Q: The target is a head-tail joining protein from Pseudomonadota, possibly just one domain of it, and the binder is a nanobody.

Target sequence: MTVFDAALLTLFADPNLAEDALWRPGGMGAGQAIRVIRVQPQPVVDIGGAKLVQDGTVFDVPAAVAPAIAERDTIEANGQLYRVQAPPMPTMDGRVYRLDVVAI

Starting binder: QVQLVQSGGGLVQAGGSLRLSCAASVRTSSIIFMGWYRQAPGKQRELVADIARKGNTFYADSGKGRFTISRDNAKNTVYLQMNRLKPEDTAVYYCHATISPTDSEEAWGQGTQVTVSS

Co-folded model of the target and the binder:
Amino acid sequence: MTVFDAALLTLFADPNLAEDALWRPGGMGAGQAIRVIRVQPQPVVDIGGAKLVQDGTVFDVPAAVAPAIAERDTIEANGQLYRVQAPPMPTMDGRVYRLDVVAI
Amino acid sequence: QVQLVQSGGGLVQAGGSLRLSCAASVRTSSIIFMGWYRQAPGKQRELVADIARKGNTFYADSGKGRFTISRDNAKNTVYLQMNRLKPEDTAVYYCHATISPTDSEEAWGQGTQVTVSS
């Protein structure tokens, strides 16, 4: 356990930074309670005379609590259902999965 | 309880096309995920494609670029267009719908055989 590991646990426990969510492997079942941090998407600047807008939502989740999280799983947060649209991206030396999700 | 009625399928030569249909007894606009799985003899059932309530689609690698899923909410029907079929696409295809993920409420169609001859 490193100082970085302890700091990550504290961040995901913070009631103002992280929120409760429900992870359903395969999109089915009662689900597993997890903590996620919502990363705000930024619009992409105008290219070739047309604006490109990034509509995706990004969640970070501790890998230790969702080690098997995968593409096509669902996340329910604040009453909204999302699907993981791409393979989870390991970040922070594999301690965090970054999830590209879409509202469904 | 939701019923899924499949149509389409049958025997086709390699390189050919088939369209599978699946009609639901409820509005398809309210179904969370609807699509197809397939199962070849001796293999596990695997996802082929599905479409989410808001229209997002997902395709397994085995059919990507050859298969297209679409939905007609007026007919409560989902279609799988399968082009450039290969003998390895031979399987029983099952329509599937996720109705309530929290309650594990789902429905399966009866299955239809797709056979692709070389």

How does this design sit?

A: The structures and binding outcomes are all predictions, with no experiment behind them. Numbering runs sequentially along each chain, without an antibody scheme.

The binder's F33, in CDR1, rests on target T74, R83 and I104. In CDR2, A52 and K54 lie against target I104, R53 hydrogen-bonds to its backbone, and D50 forms a salt bridge with target R83. Binder F58 covers target E71 and R72, and framework L47 also meets R72.

CDR3 holds a target loop. Binder T98, P101 and E106 touch M28, while P101 and S104 hydrogen-bond to the backbone of G29. Binder T102 hydrogen-bonds to target R24.

Q: Is K54Y predicted to weaken or strengthen the grip?

A: Neither, the modelled grip is essentially unchanged. Tyrosine lies against target I104 as lysine does, suggesting that a ring can stand in for lysine's hydrocarbon stem here. The starting design remains the parent sequence.

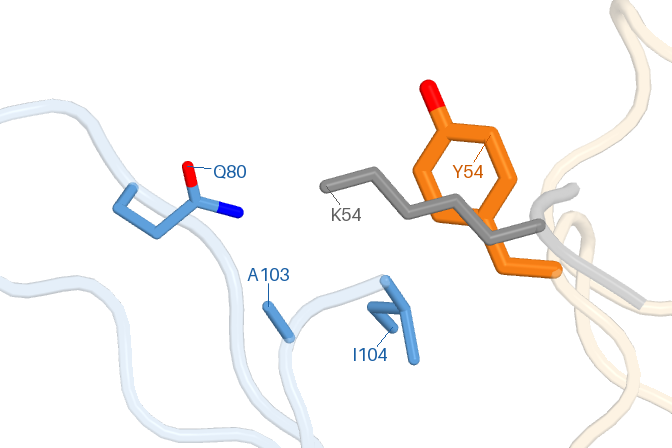
K54Y near target Q80, A103 and I104, with the old side chain gray, the new one orange and target residues blue. These views use one predicted model apiece and draw its polar contacts as dashes; some don't hold up in repeat predictions, and the text doesn't count them.

Q: Is predicted binding impaired by F33V, N56V and S100R together?

A: Not at all; it's enhanced, and this mutant becomes the parent sequence. V33 only grazes target R83 and I104, giving up most of phenylalanine's contact. In CDR2, N56 skims target V102, A103 and I104, whereas V56 settles against V102. Neither residue at 100, in CDR3, makes a lasting contact. The hydrophobic pairing of two valines may help, but no swap is tested alone.

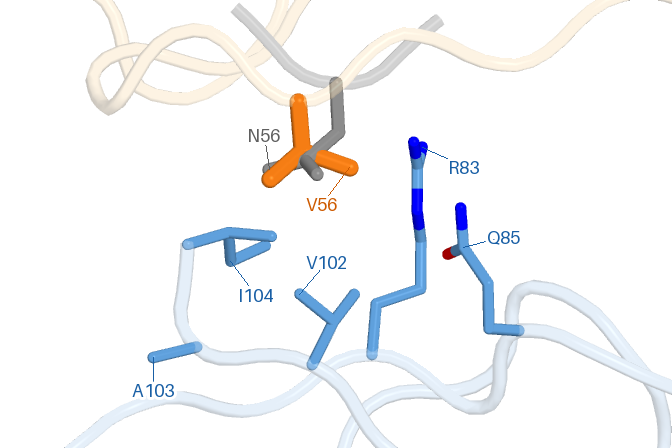
N56V beside target V102, A103 and I104.

Q: Is the mutant with F58R, T102L and E106T a predicted gain, loss or neutral?

A: A large loss, with no reliable placement on the target. F58R puts a positive charge where the ring meets target R72, T102L removes the hydroxyl that can bond to target R24, and E106T shortens a side chain touching target M28. Charge repulsion is one plausible cause.

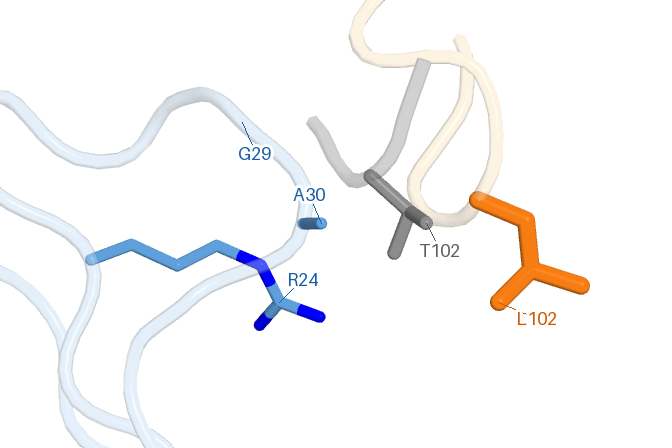
T102L overlaid on the parent's pose, near target R24, G29 and A30.

Q: After T102L, E105Q and E106Y, should the binder bind more or less avidly?

A: Far less avidly, the predictions say, and no convincing pose emerges. In the parent sequence, E105 brushes target M28 and E106 rests on it. This mutant strips two negative charges from CDR3 and again removes the T102 hydroxyl. T102L is common to both losses, which makes it a suspect without proving the case.

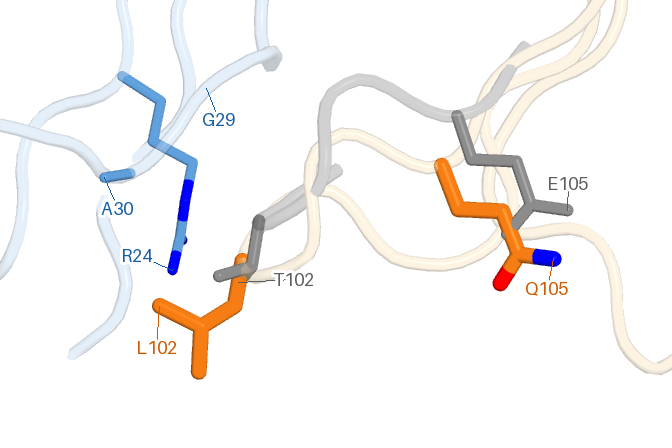
T102L and E105Q near target R24, G29 and A30.

Q: What is the expected binding outcome of F58D, T102V and S104F?

A: Likely much impaired relative to the parent sequence, with the pose unresolved. Aspartate replaces the ring over target E71 and R72. Valine keeps threonine's shape but cannot hydrogen-bond to target R24, and phenylalanine trades serine's bond to target G29 for bulk. Their effects cannot be separated.

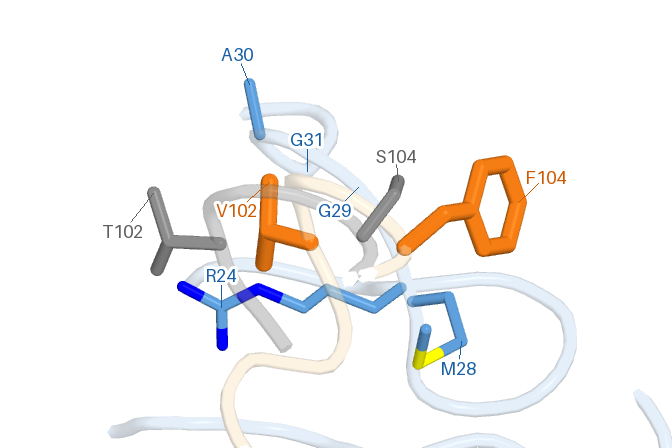
S104F and T102V overlaid on the parent's pose, near target R24, M28 and G29.

Q: How does the mutant with V33I, K54R and P101L stack up on predicted binding?

A: Roughly level, so the parent sequence stays. I33 reaches target I104 more fully than valine. R54 lies along target A103 and I104 but lacks the hydrogen bond that K54 makes to target Q80 in the parent sequence. L101 moves from target M28 to R24 and L81, keeping the backbone bond to G29. Binder S104 picks up M28, while T102 loses its bond to R24. Gains and losses may cancel.

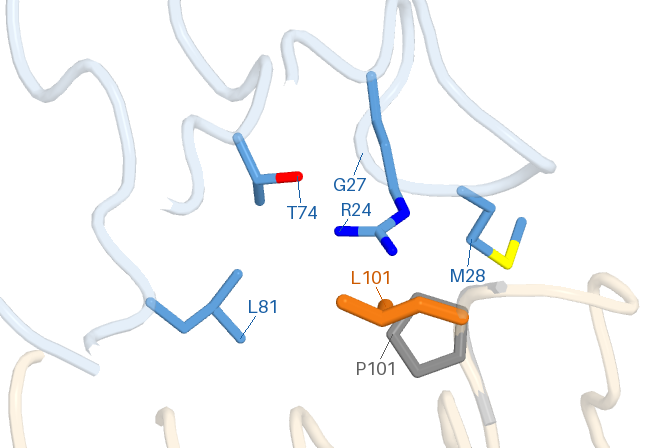
P101L near target R24, M28 and L81.

Q: Do D50A, K54R and F58L weaken or strengthen the modelled grip?

A: They weaken it greatly, leaving no dependable pose. Alanine cannot form the salt bridge to target R83, and leucine offers target E71 and R72 less surface than phenylalanine. K54R is tolerated in the previous mutant, so suspicion falls more on the other two.

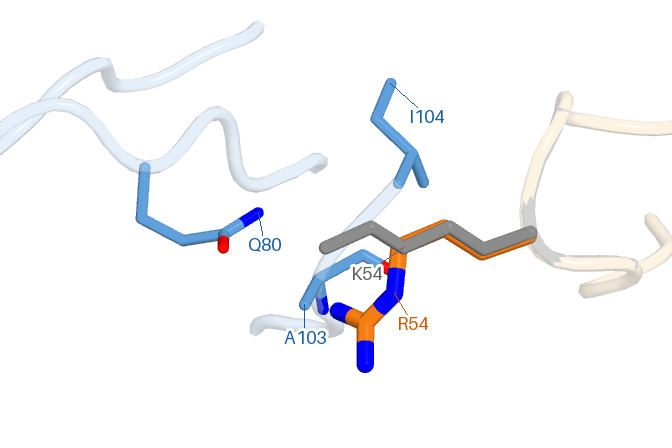
K54R overlaid on the parent's pose, near target Q80, A103 and I104.

Q: Is computed binding impaired by D50E, V56I and T98K?

A: Yes, severely, and the binder finds no clear seat. Glutamate keeps the charge that pairs with target R83 but reaches farther. Isoleucine adds bulk against target V102, and lysine puts a long, charged chain by target M28. All three are larger, so crowding is a possible explanation.

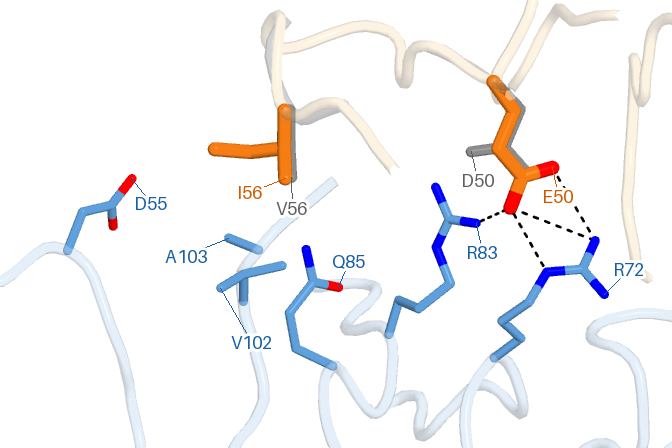
V56I and D50E near target R72, R83 and V102.

Q: Would the predictions label I32K, K54I and P101A a gain, a loss or neutral?

A: A heavy loss, without a trustworthy pose. I32K places a charge in CDR1 beside hydrophobic target L81 and I104, which isoleucine lightly touches. K54I removes the bond to target Q80, and P101A removes the rigid ring against target M28. Since the Q80 bond can go without harm, its loss alone seems an unlikely cause.

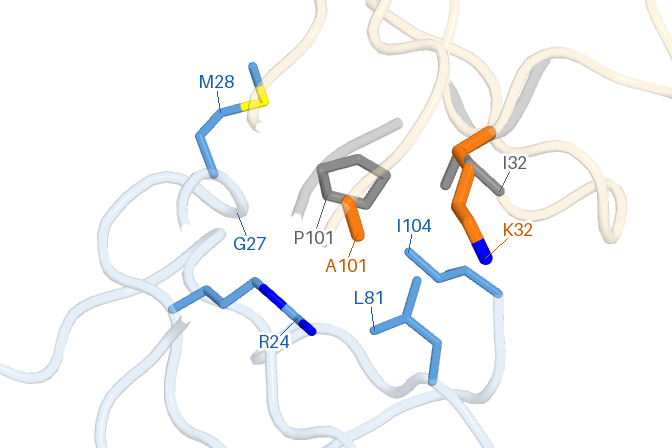
P101A and I32K overlaid on the parent's pose, near target M28, L81 and I104.

Q: With R53M, V56P and S104N, is binding expected to be more or less avid?

A: Much less avid, it seems, and the placement is uncertain. R53 has only a faint contact with target I104 in the parent sequence. Proline may distort the backbone where V56 meets target V102, and asparagine may not reproduce serine's bond to target G29.

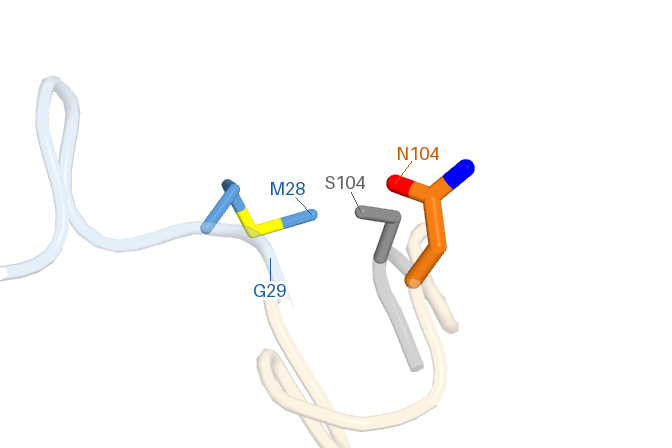
S104N overlaid on the parent's pose, near target M28 and G29.

Q: What binding outcome is expected from I32R, F58V and P101N?

A: Likely far below the parent sequence, with no settled pose. Arginine brings charge beside target L81 and I104, valine shrinks the cover over target R72, and asparagine puts a polar group against target M28. Each could cost nonpolar contact.

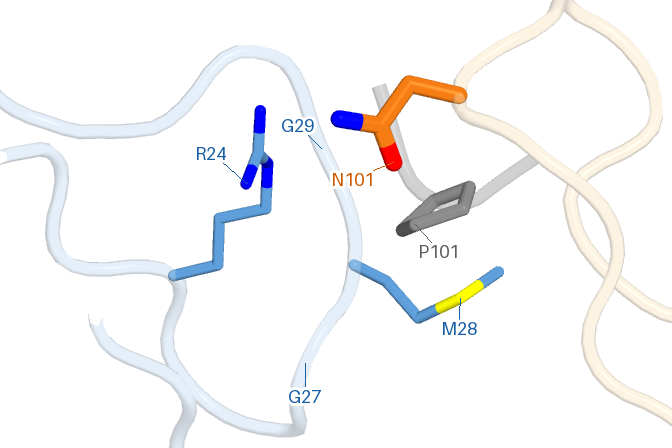
P101N overlaid on the parent's pose, near target R24, M28 and G29.

Q: How does S104M alone compare on predicted binding?

A: It falls behind the parent sequence. Methionine lies against target M28 and G29 but gives up serine's hydrogen bond to the G29 backbone. In this setting, the new packing apparently doesn't repay that loss.

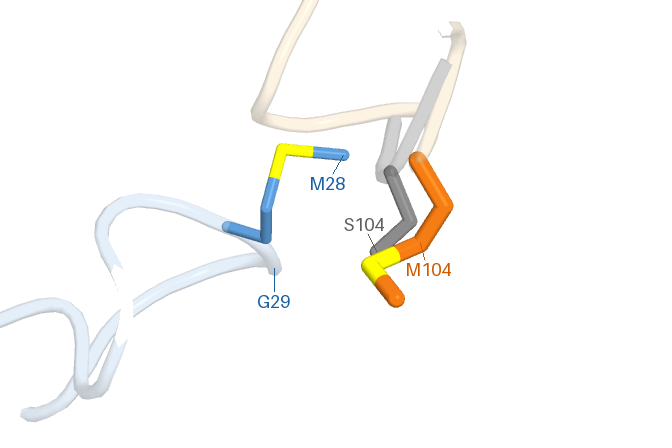
S104M beside target M28 and G29.

Q: Do K54R, F58D and S104M together weaken or strengthen the predicted grip?

A: They strengthen it, and this mutant becomes the parent sequence. R54 exchanges the bond to target Q80 for packing along A103 and I104. D58 forms a salt bridge with target R72 where phenylalanine only lay against it. M104 again meets target M28 and G29, and binder T57 loses a backbone bond to target Q85.

The salt bridge is an appealing explanation, since S104M hurts alone and K54R appears in a level mutant. But F58D is never isolated, and it also occurs in a heavy loss, alongside T102V and S104F.

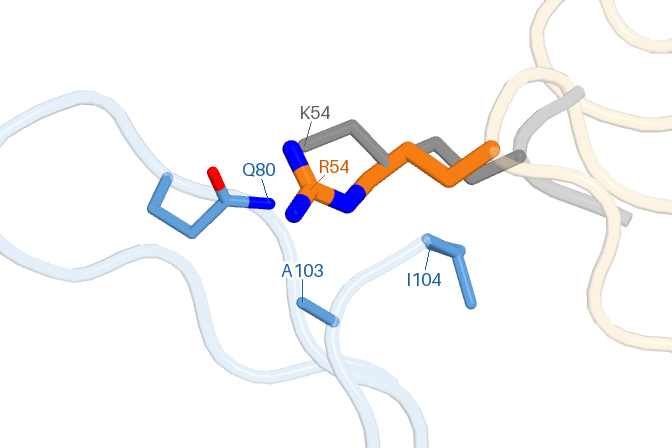
K54R near target Q80, A103 and I104.

Q: Is modelled binding impaired by D50I?

A: Yes, drastically, and no credible pose remains. D50 now pairs with both target R72 and R83, and isoleucine can balance neither charge. This single swap suggests that the aspartate is an anchor, consistent with the losses involving D50A and D50E.

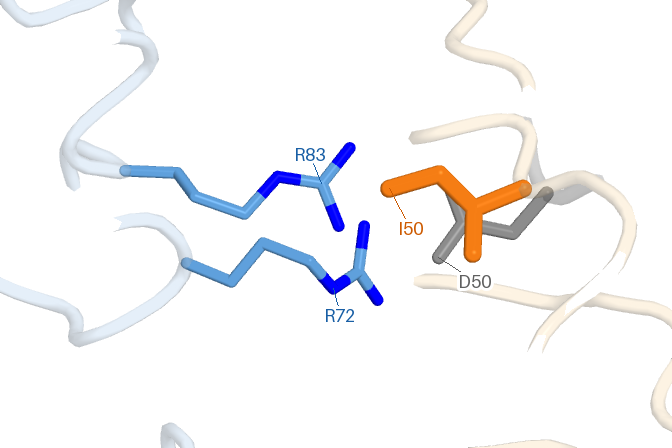
D50I overlaid on the parent's pose, near target R72 and R83.

Q: Is P101L alone a predicted gain, loss or neutral?

A: A gain, and it joins the parent sequence. Proline touches target M28 and makes a backbone bond with G29, yet leucine keeps no steady contact. Instead, binder R100 gains a salt bridge with target E76, although it also nears the like-charged R24. Binder T98 gains contact with M28, and M104 shifts onto target R24, M28 and L81, taking over the backbone bond to G29.

Removing proline's constraint probably lets CDR3 resettle, a benefit not evident in the earlier P101L mutant with its different neighbours. T102 also loses its bond to R24, so that bond appears dispensable.

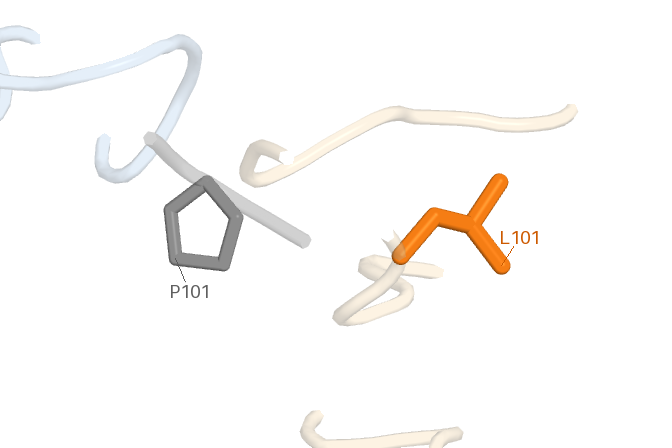
P101L with the old binder overlaid on the new pose, and no target residue close enough to draw.

Q: After V56S, R100S and M104S, is predicted binding more or less avid?

A: Far less avid, with no well-defined pose. Small, polar serines replace the valine on target V102, the arginine paired with target E76 and the methionine spanning target R24, M28 and L81. Serines at 100 and 104 work in the starting design, so the rearranged loop may depend on the longer side chains, though V56S could also contribute.

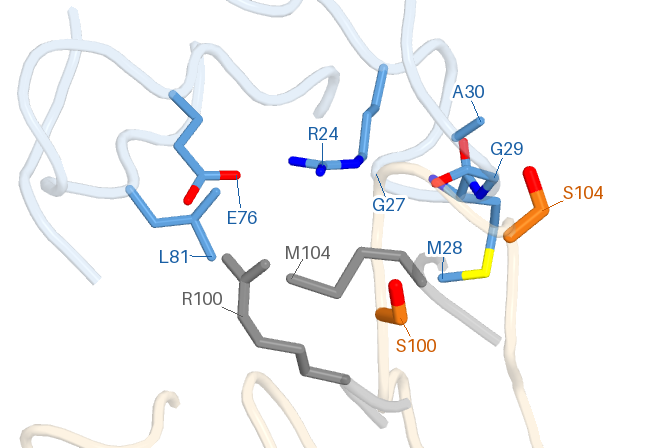
M104S and R100S overlaid on the parent's pose, near target R24, M28, E76 and L81.

Q: What is the expected binding outcome of R54H?

A: Likely much worse than the parent sequence, and the binder cannot be placed reliably. Histidine is shorter than arginine and may not stretch along target A103 and I104. Yet uncharged, aromatic tyrosine is tolerated here in the starting design, and the contacts don't explain so large a drop.

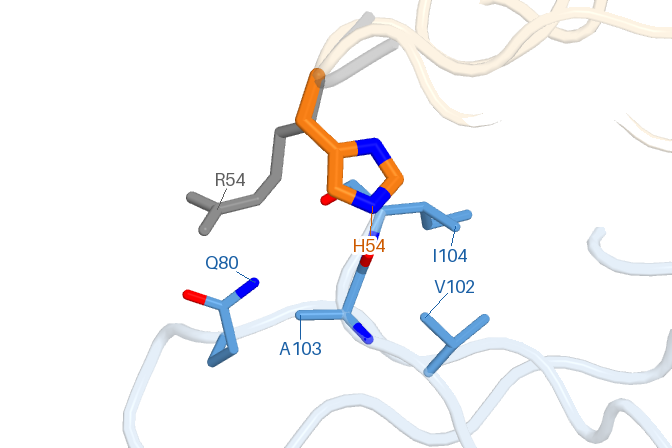
R54H overlaid on the parent's pose, near target Q80, A103 and I104.

Q: Which design is best overall?

A: The one carrying F33V, K54R, N56V, F58D, S100R, P101L and S104M. It is predicted to bind far better than the starting design, with moderate confidence in its interface.

Final binder: QVQLVQSGGGLVQAGGSLRLSCAASVRTSSIIVMGWYRQAPGKQRELVADIARRGVTDYADSGKGRFTISRDNAKNTVYLQMNRLKPEDTAVYYCHATIRLTDMEEAWGQGTQVTVSS

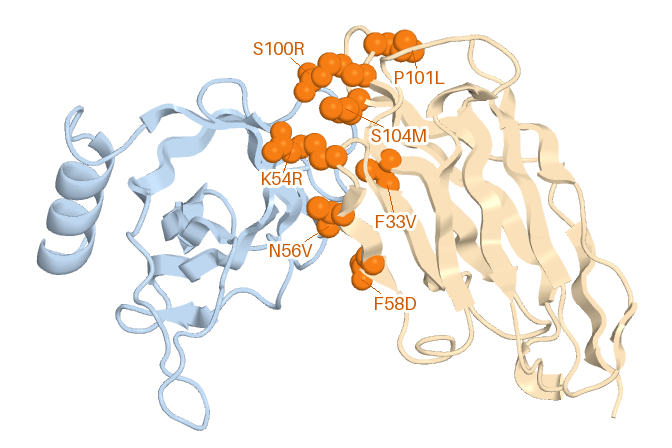
The final complex, with the target pale blue, the binder pale orange and side chains that differ from the start as orange spheres.

Q: What does this target want from a binder?

A: The predictions favor negative charge facing target R72 and R83. Binder D50 has the clearest support and pairs with both, while D58 and framework Y37 and L47 also engage R72.

They favor nonpolar contact along target V102, A103 and I104, supplied by binder I32, A52, V56 and the long stem of R54. In CDR3, they favor leucine at 101 combined with methionine at 104, which covers target R24, M28 and L81. Binder R100 pairs with target E76, T98 and E106 flank target M28, and D103 meets target G29 and A30.

The clearest swaps to avoid are D50I, R54H, and S104M without its accompanying changes. Positive charge at 32, 58 or 98 and hydrophobic replacements for T102 also fare poorly in the predictions, but only in combinations, so those warnings are less certain.